# Side chain by side chain: a minibinder for a RiboL-PSP-HEPN protein

The target was a RiboL-PSP-HEPN domain-containing protein.

Target sequence: MQSAYFKEAALSEGRRKLSRRKQYEQRTELERIESQWKKMTGLHTREEWSAAVVRAATAAEISANLAIRREFSTRSQFDEKLVNSFLKWANGLDGKMSKLLLPLLEGQEHHAAVSRLYRLAKAVNEKRNAIAHRGEFCNEAEASAVVAKSKEFVLGLVRLYEPNFTLRDEC

Starting minibinder: NEFLDHFFLFLHLFKQLREKAKEGTLSPDERVLYNYLRDFLEEVAILTDEDIERMAGGSEELTRRFKELQRQILQVFNQ

Predicted complex (target, then binder):
């Protein structure tokens, strides 16, 4: 329990505050991925194909943010605010994978798996850009294909760090 | 405004990482960030005046700060 006063008292402990903030932000990213996925499934059910694709791509991008943050947090001295700034100004899903995550993983355990997932990310990002920047329409078959690729990407990437992570299977 | 503060911070960090690279003290993770910041700053340096005015939202002050940032980036890359 449970009161704002207990939260404010805990905030006075700087070192513990920073540790708890990292755990909270990691949990919040998982919740954001799940929220985007839930919104995507609702849009897909309502036959809003292009909007569903954009939401699926957003879930994929947040998953890349999560992986990048986890890799920096375990191995570097860069503070969390600096990492957040890099992620805010990264060049979307493709740039995050090609310029940050894959280079960070070179020579590391997850590199091969993430390299395979990158092919899915490229396909998702290309369709999202076609819709968002070129105004292309998306039919059901295209949306379902991109959603499936996004699901495989999100699950494959997030489970490297959170083995029990799941998405609701509503599409 | 706030985005320009971040861009100036990125330039400052890039200069620090470049000095570590010259000293041979750049860690693998710092090397990744160094390359990322270099690529980002290169893209800022080649923005046209039209791009800058659009991003500055017509603000003469933000436009001036943006062009000063470009000048500093180019100066750093020429060193």
């Amino acid at each position: 329990m449970q009161s704002a006063y207990f939260k404010e008292a805990a905030l006075s402990e700087g070192r513990r505050k920073l540790s708890r903030r990292k755990q909270y932000e990691q949990r919040t990213e998982l919740e954001r991925i799940e929220s985007q996925w839930k919104k995507m499934t609702g849009l897909h059910t309502r036959e809003e194909w292009s909007a569903a694709v954009v939401r699926a791509a957003t879930a994929a991008e947040i998953s890349a943010n999560l992986a990048i943050r986890r890799e920096f947090s375990t191995r570097s001295q860069f503070d969390e605010k600096l990492v957040n700034s890099f992620l805010k100004w990264a060049n979307g899903l493709d740039g995050k994978m090609s310029k940050l995550l894959l280079p960070l993983l070179e020579g590391q355990e997850h590199h091969a798996a993430v390299s395979r997932l990158y092919r899915l990310a490229k396909a998702v990002n290309e369709k999202r850009n076609a819709i968002a920047h070129r105004g292309e329409f998306c039919n059901e078959a295209e949306a379902s294909a991109v959603v499936a690729k996004s699901k495989e990407f999100v699950l494959g990437l997030v489970r490297l760090y959170e083995p029990n992570f799941t998405l609701r299977d509503e599409c | 405004n706030e985005f320009l503060d971040h861009f100036f911070l990125f330039l400052h960090l890039f200069k620090q990482l470049r000095e570590k690279a010259k000293e041979g003290t750049l860690s693998p993770d710092e090397r990744v960030l160094y390359n990322y910041l270099r690529d980002f700053l290169e893209e800022v340096a080649i923005l046209t005046d039209e791009d800058i005015e659009r991003m500055a939202g017509g603000s003469e002050e933000l436009t001036r700060r943006f062009k000063e940032l470009q000048r500093q980036i180019l100066q750093v890359f020429n060193q």

None of these binders was made or tested, so every structure and binding effect is a prediction.

## Along the binder's first helix

Making K20L in the starting binder sent predicted binding sharply down. K20, on the first helix, had no steady contact with the target, and with leucine there the binder could not be placed with confidence. The contacts did not explain the loss. The starting design remained the running best.

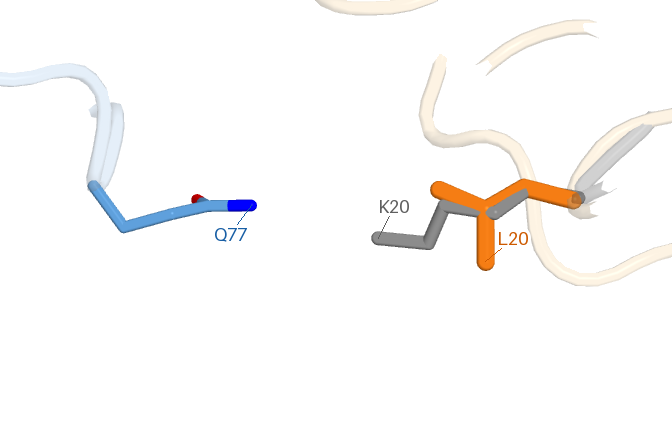
K20L laid onto the earlier design's pose near target Q77, with the old side chain in gray, the new one in orange and the target in blue. Only one of the repeated predictions is pictured each time, with dashes for its possible hydrogen bonds; the text counts only contacts that most of the models share.

Once L9Q was introduced, the design became a much tighter binder in the prediction. L9 had only grazed target L82, and the glutamine made no lasting contact. The pose shifted, and binder D29, V32 and L37 stopped packing against target L104, L100 and F86, respectively. A polar residue at this edge may have favored a better seating of the whole binder. This candidate became the running best.

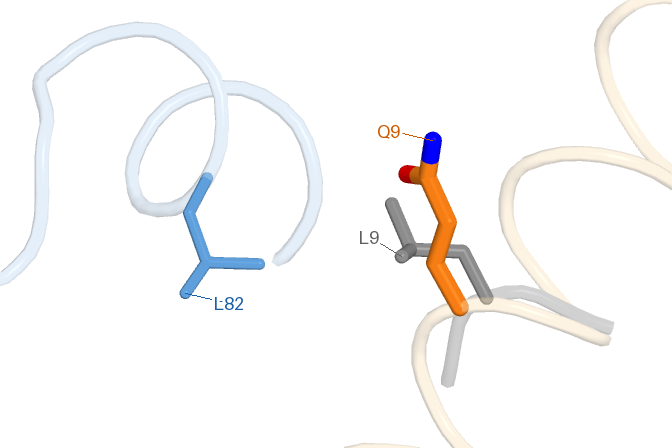
L9Q beside target L82.

After F8E, the binder was predicted to hold the target more tightly than the running best did. Neither side chain at this first-helix position touched the target consistently, so the benefit was presumably indirect: glutamate suits water better than an aromatic ring with no partner. F8E was carried forward alongside L9Q.

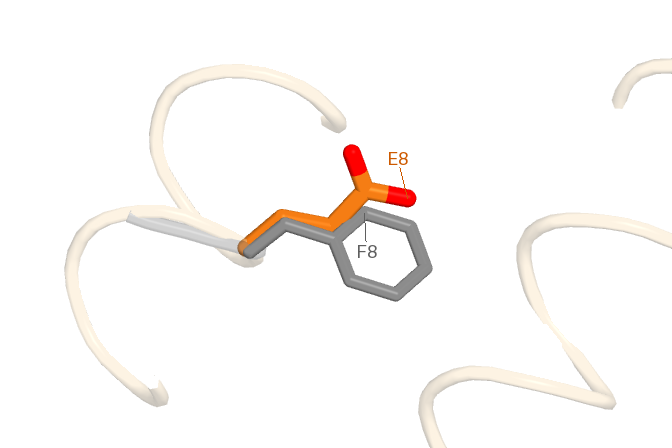
F8E, with the old binder laid onto the new pose and no target residue close enough to draw.

## Around the target's F86 and W89

With Y36F, computed binding stayed put. On the binder's second helix, Y36 had hydrogen-bonded to the backbone of target F86 and A90 while resting against those residues and L100. Phenylalanine kept that packing but lacked the hydroxyl for the bonds, and binder L13 also lost touch with target F86. The ring therefore seemed to matter more than its hydroxyl. The running best kept tyrosine.

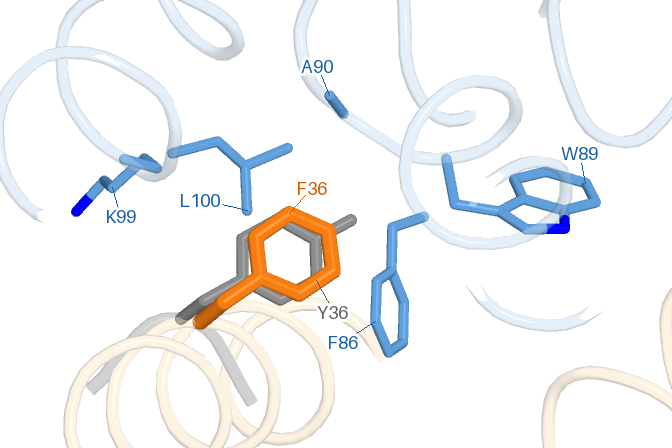
Y36F among target F86, W89, A90, K99 and L100.

Putting H6M into the running best lowered predicted binding steeply. H6, on the first helix, had lain against target S85 and W89 and made a hydrogen bond to W89. The methionine candidate had no reliable pose. A flexible, nonpolar chain probably could not replace a ring that offered both a flat surface and a polar partner, and histidine stayed.

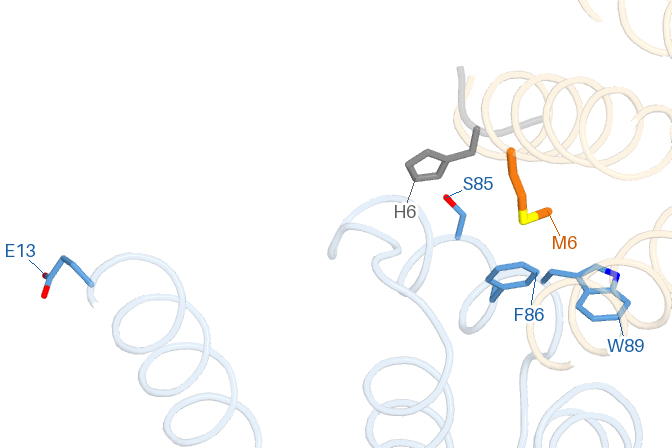
H6M with target E13, S85, F86 and W89.

## Near the target's N-terminal stretch

Once E43K was in place, the modelled binder became far weaker. E43, on the second helix, had brushed target Q2 and S3, whereas the lysine version could not be docked convincingly. Reversing the charge may have been unfavorable so near the target's amino terminus, though such light contacts left the cause uncertain. The mutation was dropped.

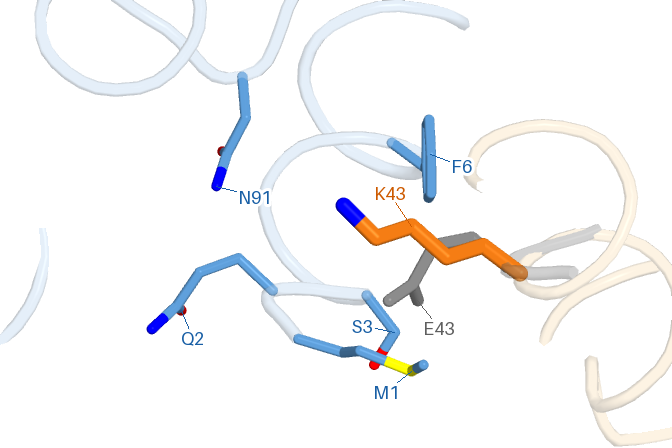
E43K laid onto the earlier design's pose, near target M1, Q2, S3, F6 and N91.

After E2W, the binder was expected to hold on much more loosely than the running best. E2, at the start of the first helix, had sat close to target E13, a pairing of like charges that would ordinarily repel. Yet replacing it with tryptophan left the binder's placement uncertain. Either the added bulk or the lost charge could have been responsible, and glutamate was retained.

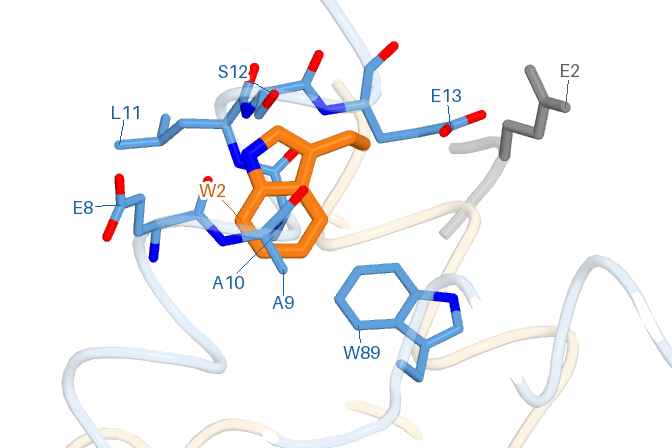
E2W laid onto the earlier design's pose, beside target E8 through E13 and W89.

As for F3L, predicted binding fell a long way. Binder F3, on the first helix, had leaned on target W89. Leucine still reached W89 and also met target A10. Elsewhere, binder E2 gained a salt bridge to target K88, while binder H6 came away from target S85. The new contacts did not compensate, perhaps because an aromatic ring fits the broad face of tryptophan better than a branched chain does. F3 stayed.

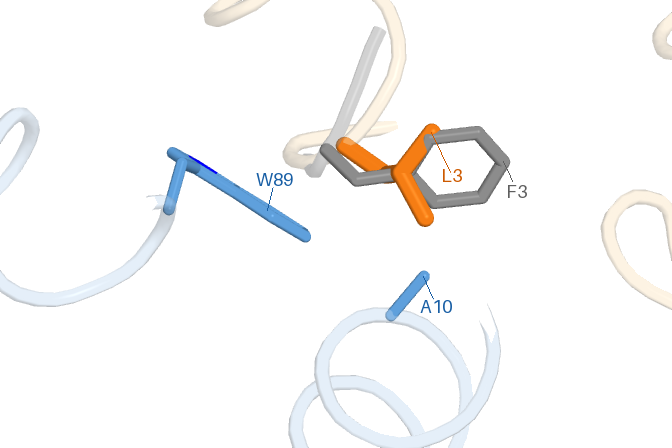
F3L next to target A10 and W89.

Making E2N in the running best reduced computed binding. Asparagine removed the like charge near target E13 without adding bulk, but it found no steady partner. Size alone was therefore unlikely to explain the tryptophan result. The binder's acid may have been useful in itself, possibly through attraction to target K88, and it was kept.

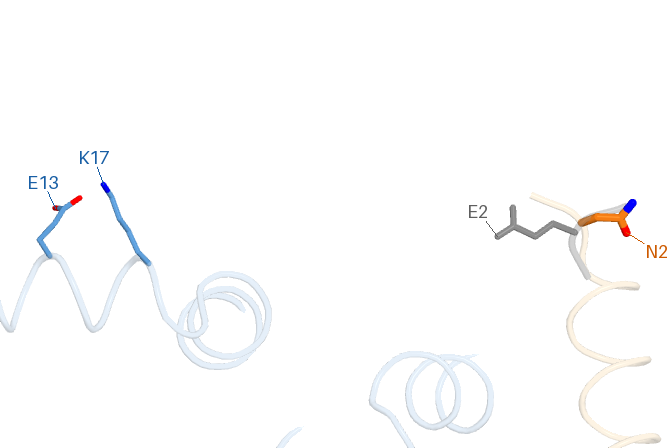
E2N near target E13 and K17.

Once E2Y was introduced, the design became a far weaker binder by prediction. Tyrosine also removed the charge beside target E13, but no trustworthy pose emerged and the candidate was set aside. Together, the replacements at binder position 2 suggested that losing glutamate carried a cost and that a large aromatic ring added to it.

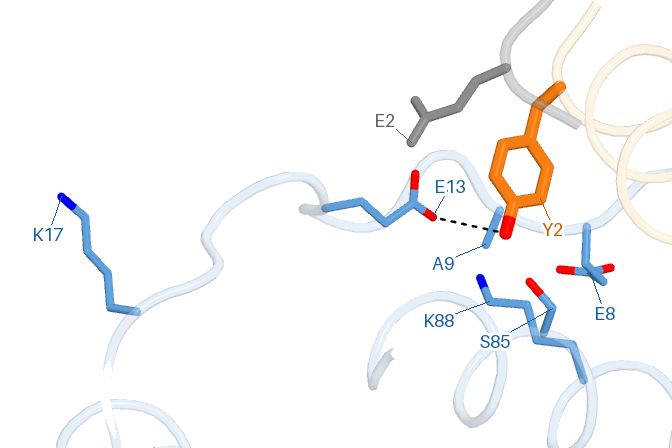
E2Y with target E8, A9, E13, K17, S85 and K88.

## The second helix and the target's F72, F78 and L104

After V32I, the modelled binder gripped the target more loosely than the running best did. Valine and isoleucine both nestled against target P103 and L104. Over on the first helix, however, binder H6 lost its packing with target S85, as did binder L13 with target F86. The extra carbon may have nudged the binder out of its fit, and valine remained.

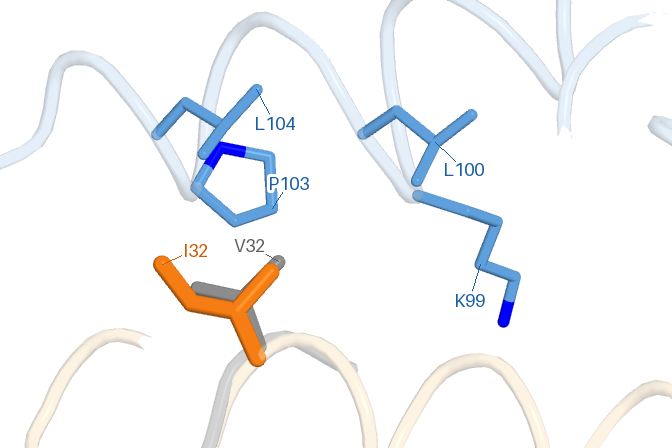
V32I beside target K99, L100, P103 and L104.

In the case of L33M, predicted binding went down. Binder L33 sat in a cluster of target phenylalanines, F72, F78 and F86, and methionine touched the same rings. The contacts offered no explanation, although holding a more flexible chain still can carry a cost. The running best was unchanged.

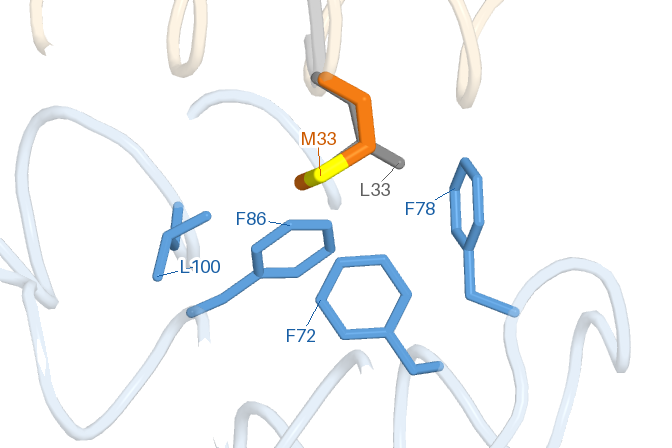
L33M among target F72, F78, F86 and L100.

Making L33V at the same position raised predicted binding. Valine kept the contacts with target F72, F78 and F86, and new packing appeared elsewhere: binder H6 against target K88, binder D29 against target S76, and binder E30 against target F78. A less flexible side chain may have helped the surrounding surfaces settle together. L33V joined F8E and L9Q in the running best.

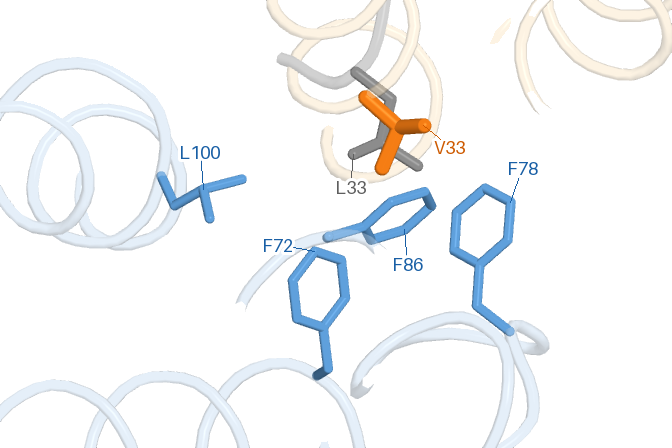
L33V among target F72, F78, F86 and L100.

Once V33Y was introduced, the computed binder was neither clearly tighter nor weaker. Tyrosine kept target F72 and F78 but traded F86 for L104, and the pose moved. Binder F10 reached target L82, and binder D29 left target S76 to pack and form a salt bridge with R75. Meanwhile, binder E30 lost target F78, and the salt bridge between binder D39 and target K99 broke. Gains and losses apparently balanced, so position 33 did not simply favor small residues. Valine was kept.

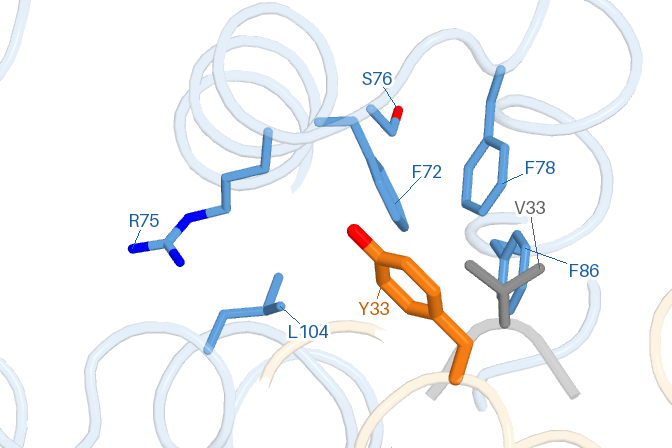
V33Y with target F72, R75, S76, F78, F86 and L104.

## In and beside the aromatic contacts

After F7L, the binder was predicted to hold on about as tightly as the running best. F7, on the first helix, had rested on target F6 and W89, while leucine made no stable contact. At target K88, binder H6 withdrew and binder E2 gained packing and a salt bridge, which may have offset the missing ring. The mutation was not carried forward.

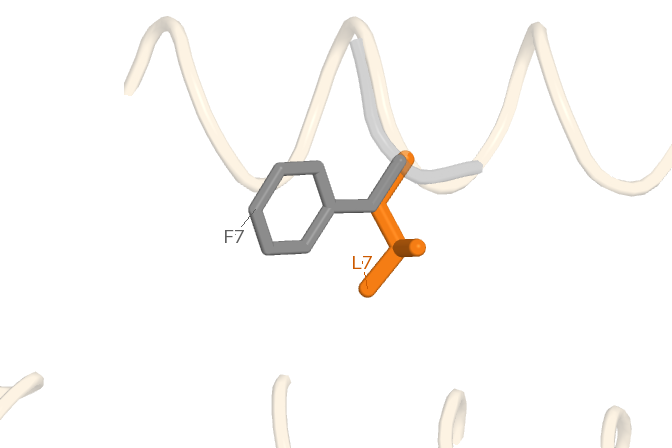
F7L, with the old binder laid onto the new pose and no target residue near enough to show.

With L37F, modelled binding dropped heavily. L37, on the second helix, had only skimmed target F86. Phenylalanine pressed against both F86 and W89, and binder Y36 gained contact with target K99. But binder H6 lost its hydrogen bond to target W89 and its packing against K88. The larger ring plausibly disturbed the arrangement around the tryptophan, and leucine stayed.

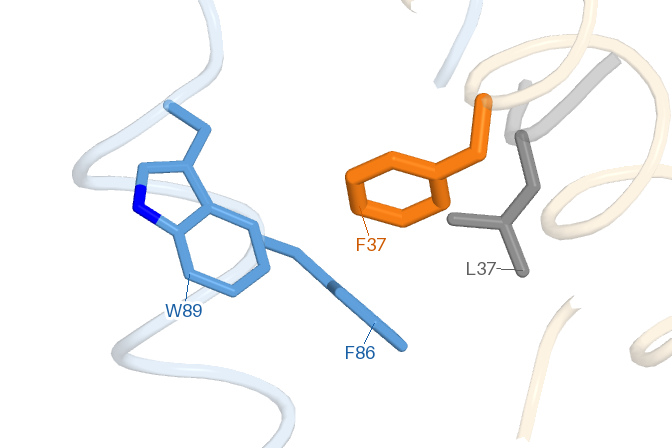
L37F against target F86 and W89.

Making L4I left predicted binding about where it was. Neither residue at this first-helix position engaged the target steadily. Binder H6 gained a hydrogen bond to target S85 and stopped packing against K88, an exchange with no evident net effect. The running best kept L4.

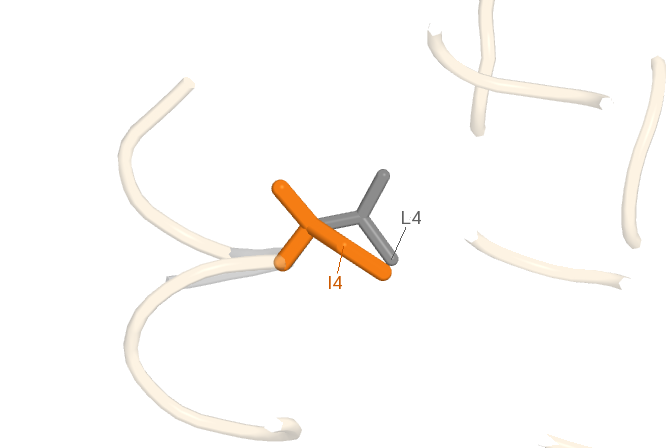
L4I, with no target residue close enough to draw.

## The interface as a whole

The best design overall was the L33V candidate, which also carried F8E and L9Q. Its predicted binding was far better than that of the starting binder, and its interface was modelled with confidence.

Final sequence: NEFLDHFEQFLHLFKQLREKAKEGTLSPDERVVYNYLRDFLEEVAILTDEDIERMAGGSEELTRRFKELQRQILQVFNQ

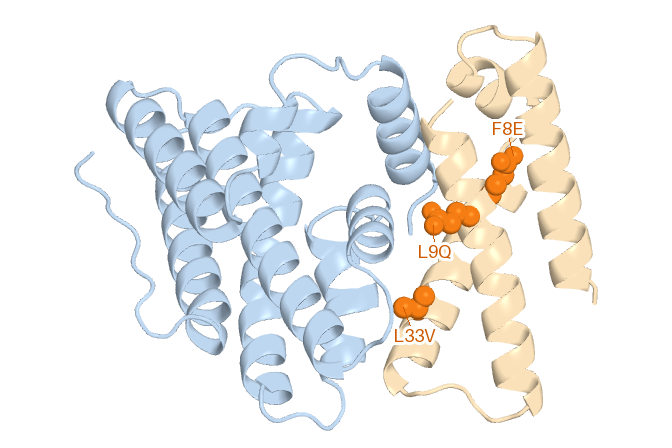
The final complex, with the target in pale blue, the binder in pale orange and the side chains that differ from the start as orange spheres.

The predictions favored a binder that covered the target's aromatic surface with two helices. On the first, binder F3, H6, F7 and F10 gathered around target W89, while L13 met target F78, L82 and F86. Position 3 did better with an aromatic ring and position 6 with a hydrogen-bonding histidine, whereas position 7 tolerated leucine.

On the second helix, the predictions favored valine at 32 against target P103 and L104, valine or tyrosine at 33 against target F72 and F78, and an aromatic ring at 36, with or without a hydroxyl. In the final model, binder F40, V44 and L47 also covered target F6, and binder D39 and D51 formed salt bridges with target K99 and K7, respectively, although no mutation probed these positions.

Around the edges, the predictions favored polar binder residues: glutamate at 2 and 8, glutamine at 9, lysine at 20, and glutamate at 43, which hydrogen-bonded to target S3 in the final model. They argued against replacing E2 merely because a like charge was nearby, reversing the charge at 43, using methionine at 6 or 33, and adding bulk at 32 or 37.